Changing a minibinder against a bacterial FMN reductase

The target is a bacterial FMN reductase: MLALGGSTKPGSASERALSMAADASRATGAQVETITGRALMLPIYDTQTTERTPPTRALIEAVRRADALIIASPGYHGGISGMVKNALDYVEDLRRDERPYLDGRAVGLIGVAHGWQTAVGTLNQLRDVVHSLRGWPSPLGVAINDAAGLIGDDAANSDPHVVGQLQAMGRQVAEMAERLSPHPEPR

The starting binder is a 68-residue miniprotein: SIIEELFEVLIDLVAALNSKKIKWGPEYDKLYDAYYQIVKKLQNGEYTEEEAKEEVKILREQLEKLAS

Predicted starting complex, target first:
């Protein structure tokens, strides 16, 4: 699995929420790679450019390997962050793969913003982007109103309901990936 | 729970796509949009769990018709 997102600020609310969901996926036995923060500060996606920087290639290969993703974005100016959207634009490089774009991949989604309406709007925009890339958003998405301080430094210092949603979503995405795998591992 | 029912409907939709009973295109997009509207309305508080379960039932019937 691949967990990607957060903001340019290390330890941001969206990055902490992503970590809690990814840890729940790991607790099911899933292997989860994480790409956050400066690792997502990529050149602006350009249809005229075919060269890729080493961080960009690392992202593309991590998506290619993943059977599932968890994506977290802060809400900026009525939508997902430019950084997260730009990272997702590079999924075009998978267009000729056996599983093109995000096809065959379960995707868990987290929207974090100041205000409930903005957090839900961020989550809904993530769903639209992932669906247009042929990904399969899990039924449980998480919208977090960060203005209410719901995500602390860790799960113990965060709102139990929000932590429960992040953990349930992380487990659900791991289960989706396992059930949709063409070659499940024997028990 | 309604979340478990939505999860199983999504799995069934993907299975129909993978078995080529439905194809990427307008038929799939219509079913996925119906699924997405149930999820959205449940999350926004526009649907109760009972209303969402009824909509899931309608979606399953539509999927079965297209996959038959």
């Amino acid at each position: 699995m691949l967990a990607l997102g957060g903001s340019t600020k290390p330890g941001s609310a969206s990055e902490r929420a992503l970590s809690m969901a990814a840890d729940a996926s790991r607790a099911t036995g899933a292997q989860v790679e994480t790409i956050t923060g400066r690792a997502l500060m990529l050149p602006i996606y350009d249809t005229q450019t075919t060269e890729r920087t080493p961080p960009t290639r690392a992202l593309i290969e991590a998506v290619r390997r993943a059977d599932a993703l968890i994506i977290a974005s802060p809400g900026y100016h009525g939508g997902i962050s430019g950084m997260v959207k730009n990272a997702l634009d590079y999924v075009e490089d998978l267009r000729r793969d056996e599983r093109p774009y995000l096809d065959g991949r379960a995707v868990g989604l987290i929207g974090v913003a100041h205000g409930w309406q903005t957090a839900v709007g961020t989550l809904n925009q993530l769903r639209d982007v992932v669906h247009s890339l042929r990904g399969w958003p899990s039924p449980l998405g998480v919208a977090i109103n960060d203005a209410a301080g719901l995500i602390g430094d860790d799960a113990a210092n965060s709102d139990p309901h929000v932590v429960g949603q992040l953990q349930a979503m992380g487990r659900q995405v791991a289960e989706m990936a396992e059930r949709l795998s063409p070659h499940p591992e024997p028990r | 729970s309604i979340i478990e029912e939505l999860f199983e409907v999504l799995i069934d939709l993907v299975a129909a796509l993978n078995s080529k009973k439905i194809k990427w295109g307008p038929e799939y997009d219509k079913l996925y949009d119906a699924y997405y509207q149930i999820v959205k309305k449940l999350q926004n508080g526009e649907y109760t769990e009972e209303e969402a379960k009824e909509e899931v039932k309608i979606l399953r019937e539509q999927l079965e018709k297209l996959a038959s």

All structures and binding effects here are computed rather than measured, and they could be wrong.

Which way does E to R at position 8, in the binder's first helix, shift predicted affinity? Prediction: neither way; affinity is likely about the same. E8 forms a salt bridge with the target's R179, while arginine finds no lasting partner. The binder shifts and picks up contacts with the target's P139 and W136, which may offset the loss. The starting design stays.

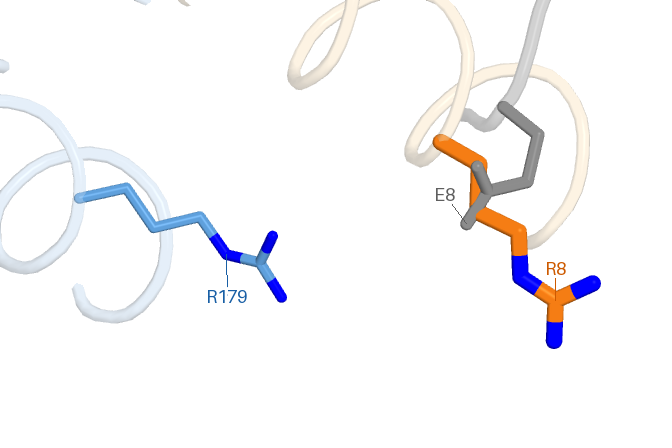
E to R at position 8 near R179, with the old side chain in gray, the new one in orange and target residues in blue. In every panel, a dashed line is a polar contact in that particular model; the description keeps to bonds found in a majority of the models.

Take Y to Q at position 32 with Q to G at position 43, both in the second helix: do they hurt modelled binding? Prediction: no, they help greatly. Y32 lies against the target's H131 and P137; glutamine touches H131 and W136 and hydrogen-bonds to the backbone of R134. Glycine gives up Q43's hydrogen bond to the target's R127. Glutamine's amide seems well suited to exposed backbone, but the credit belongs to the pair, and both changes are carried forward.

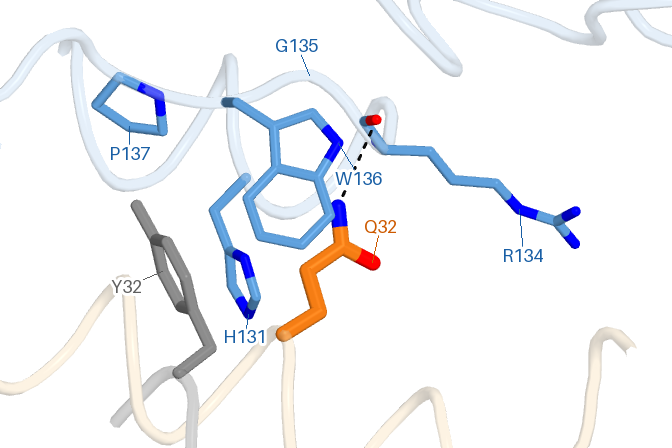
Y to Q at position 32, with the target's H131, R134, G135, W136 and P137.

Should the variant with Y to V at position 35 count as a downgrade from the best design so far? Prediction: yes, a large one. From the second helix, Y35 rests against the target's W136 and hydrogen-bonds to the backbone of P137. With valine, no reliable bound arrangement emerges, probably because this short side chain has neither the reach nor the hydroxyl. Y35 stays.

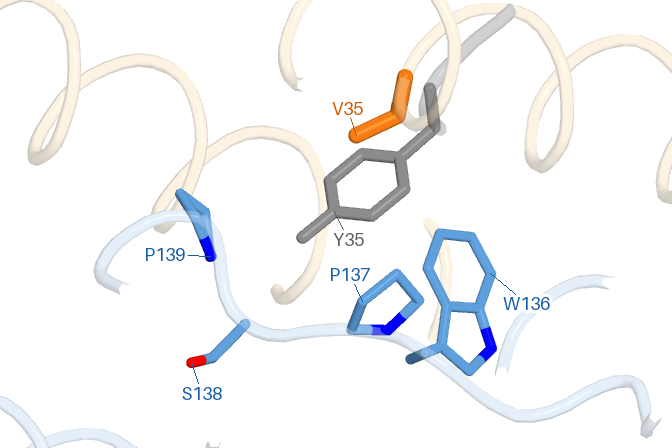
Y to V at position 35, beside target residues W136 to P139.

Do W to N at position 24 and Y to S at position 35 together leave predicted binding unchanged? Prediction: no, it falls sharply. W24, in the binder's loop, lies against the target's D103 and R134, whereas asparagine only grazes R134. Serine has a hydroxyl, but it loses Y35's backbone bond and scarcely reaches the target's W136. The previous variant suggests that losing Y35 could be enough, though the two effects cannot be separated. Neither change is kept.

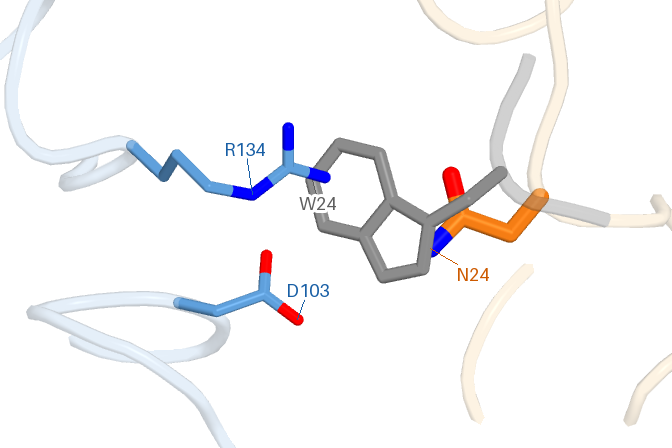
W to N at position 24, with the target's D103 and R134.

Is W to K at position 24 a gain, a loss or neutral for expected binding? Prediction: a gain. Where tryptophan leans on the target's D103 and R134, lysine forms a salt bridge with D103. This charged patch appears to reward a complementary charge more than a broad ring. K24 joins the best design so far.

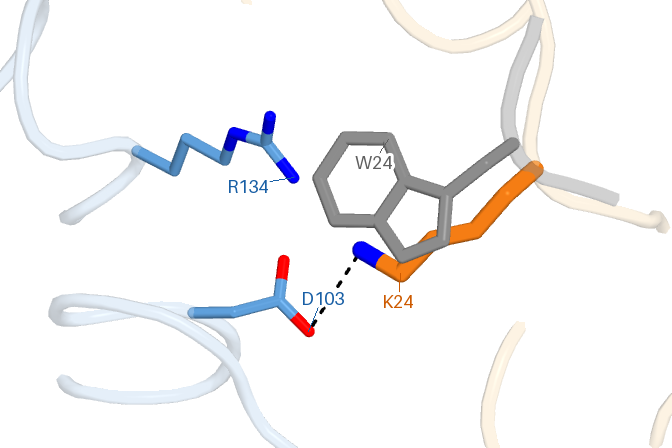
W to K at position 24, with the target's D103 and R134.

Is the variant with Y to L at position 35 expected to bind less well than the best design so far? Prediction: yes, much less well. Leucine holds no consistent contact where tyrosine meets the target's W136 and P137, and the binder's Q32 loses its bond to the backbone of R134. Hydrophobicity alone seems insufficient: valine, serine and leucine all lack the long ring that both packs and positions a hydroxyl. Tyrosine is retained.

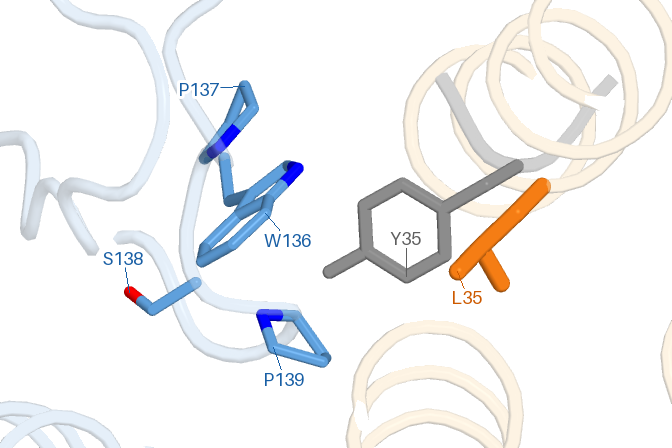
Y to L at position 35, beside target residues W136 to P139.

In which direction does V to S at position 39 move predicted affinity? Prediction: steeply downward. V39, in the second helix, sits against the target's R127 and P139, while serine merely brushes R127. A proline ring offers a nonpolar surface, which a small polar side chain probably covers poorly. New contacts elsewhere do not make up the difference, and V39 remains.

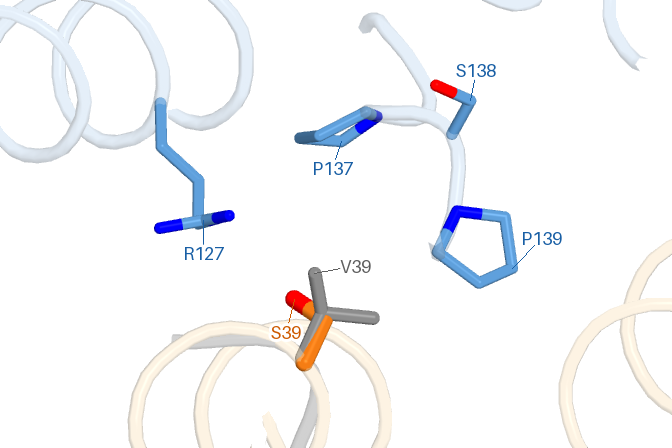
V to S at position 39, with the target's R127, P137, S138 and P139.

Does K to M at position 24 harm binding in the model? Prediction: yes, binding suffers. Methionine is similarly long and flexible but uncharged, and it trades the salt bridge with the target's D103 for contact with P100. Although the binder's D29 gains a salt bridge with the target's R134, the result points to lysine's charge as the useful feature. K24 stays.

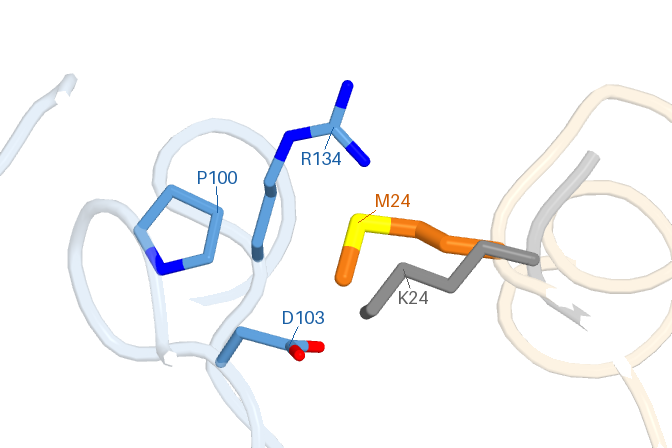
K to M at position 24, with the target's P100, D103 and R134.

Would L to R at position 10 with Q to M at position 32 be a step down from the best design so far? Prediction: yes, a long step down. L10, in the first helix, nestles against the target's W136 and M176, and Q32 now bonds to the backbone of both R134 and G135. The variant yields no trustworthy complex. Arginine would bring charge to a greasy patch and methionine cannot replace the amide's bonds, so either could be responsible. Both are dropped.

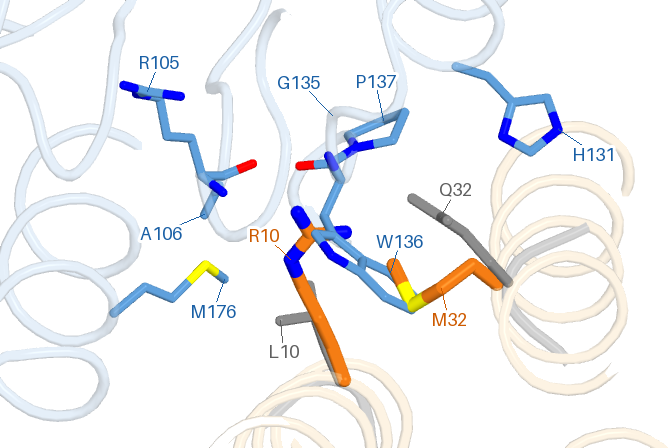
L to R at position 10 and Q to M at position 32, laid onto the earlier design's pose, with target residues including H131, G135, W136 and M176.

Does predicted binding stay the same after F to M at position 7? Prediction: no, it goes up. From the first helix, F7 touches the target's Q172, E175, M176 and R179, while methionine touches just E175 and M176. The contacts alone do not explain the gain, though a flexible chain may settle against this target helix more easily than a rigid ring. M7 is carried forward.

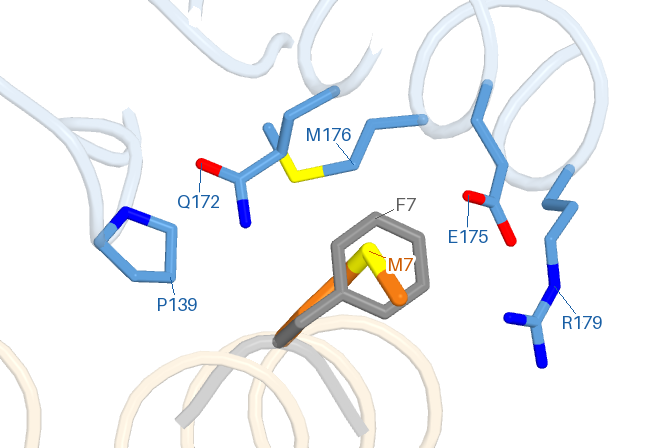
F to M at position 7, with the target's P139, Q172, E175, M176 and R179.

How would you label L to K at position 13 for modelled binding: gain, loss or neutral? Prediction: a large loss. L13, in the first helix, lies against the target's W136, and lysine keeps no stable hold on the target. The tryptophan ring apparently favors a compact nonpolar neighbor here over a charged one that prefers water. L13 is kept.

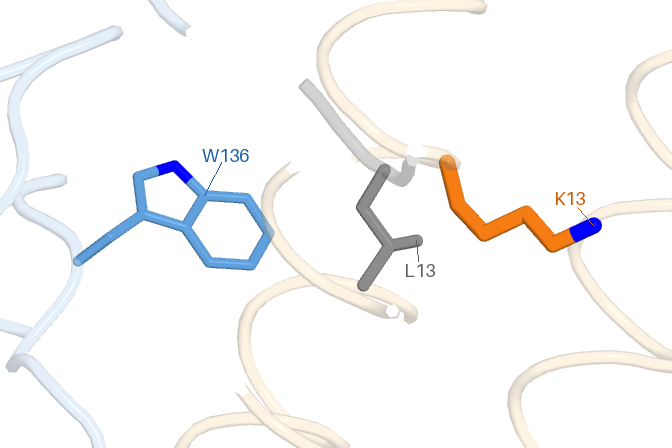
L to K at position 13, next to the target's W136.

With V to T at position 14 and G to D at position 43, is binding expected to be weaker than in the best design so far? Prediction: yes, far weaker. V14, in the first helix, contacts the target's W136 and L180; threonine, similar in shape but polar, keeps only L180. Aspartate reaches the target's L123 and forms a salt bridge with R127, which glycine hardly touches. Poorer packing around W136 is a plausible cause, but neither change is tested alone. The new salt bridge does not rescue the pair, and both are discarded.

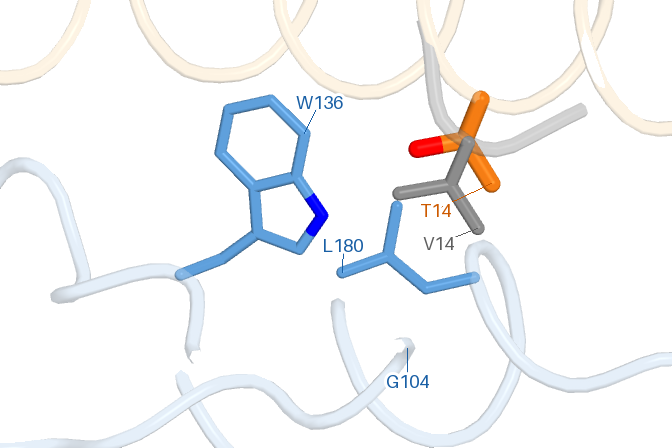
V to T at position 14, with the target's G104, W136 and L180.

Which way does computed affinity go with M to L at position 7? Prediction: downward. Methionine meets the target's E175 and M176, but leucine meets only M176. Since methionine fares better than both phenylalanine and leucine, a slender, unbranched chain may be what fits here. M7 stays.

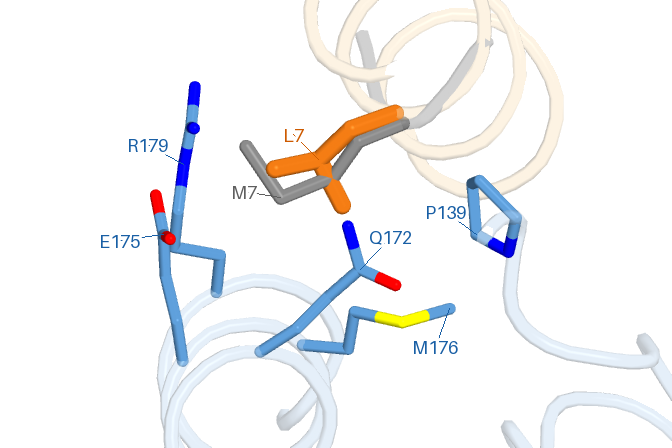
M to L at position 7, with target residues including E175 and M176.

Does V to Y at position 14 cost the design any predicted binding? Prediction: yes, it does. Tyrosine keeps valine's contacts with the target's W136 and L180 and adds G104, yet the binder's Q32 loses its bond to the backbone of G135, as it does in the variant containing T14. The larger ring may disturb the fit nearby. V14 remains.

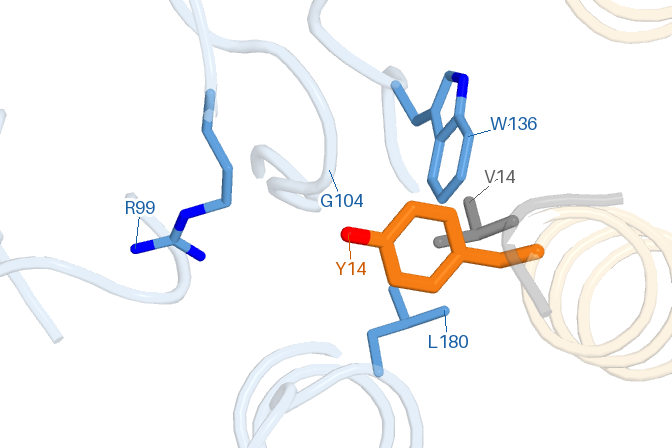
V to Y at position 14, with the target's R99, G104, W136 and L180.

Should Y to V at position 36 be considered a downgrade from the best design so far? Prediction: no, essentially a sideways move. Y36, in the second helix, lies along the target's R127, D128 and H131 and hydrogen-bonds to D128. Valine instead touches H131 and P137, while the binder's Q32 and D33 pack against H131 and its K40 against R127, perhaps compensating. Unlike its neighbor Y35, this tyrosine looks replaceable, but with no clear gain it stays.

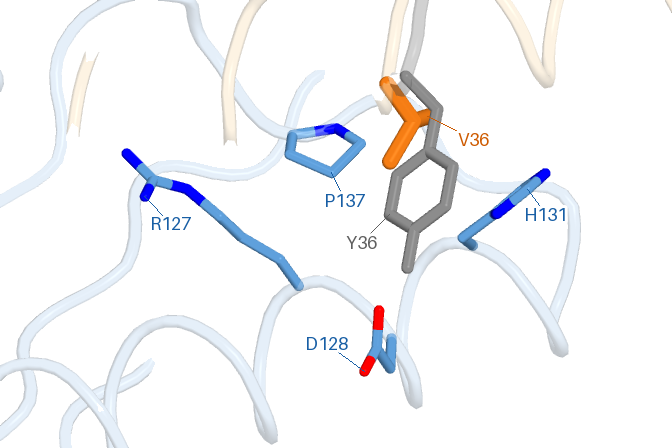
Y to V at position 36, with the target's R127, D128, H131 and P137.

The best design overall carries F to M at position 7, W to K at position 24, Y to Q at position 32 and Q to G at position 43, and is predicted to bind far better than the start: SIIEELMEVLIDLVAALNSKKIKKGPEYDKLQDAYYQIVKKLGNGEYTEEEAKEEVKILREQLEKLAS

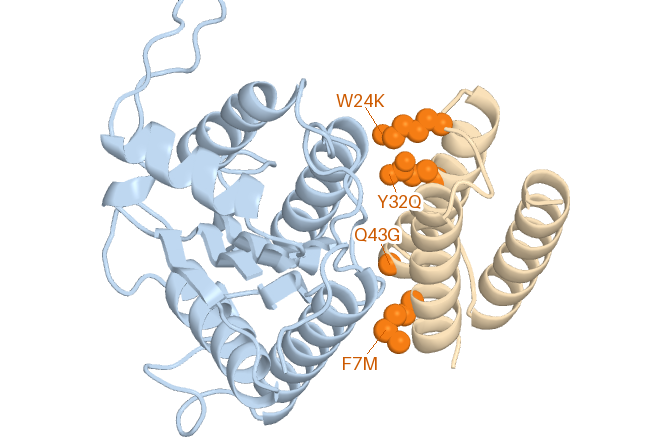
The final complex, with the target in pale blue, the binder in pale orange and the side chains that differ from the start as orange spheres.

What, then, does this target want from a binder? The predictions favor nonpolar packing around its W136, P139 and L180, supplied by the binder's L10, L13, V14 and V39. They favor tyrosine at position 35, to pack against the target's W136 and bond to the backbone of P137. They also favor flexible methionine at 7 against the target's E175 and M176, and lysine at 24 opposite its D103. Glutamine at 32, bonding to the target's loop backbone, is favored in combination with glycine at 43.

Positions 8 and 36 each tolerate the one replacement tried. The predictions argue against shortening the side chain at 35, putting polar or charged groups into the nonpolar patch, adding bulk at 14 and removing the charge at 24.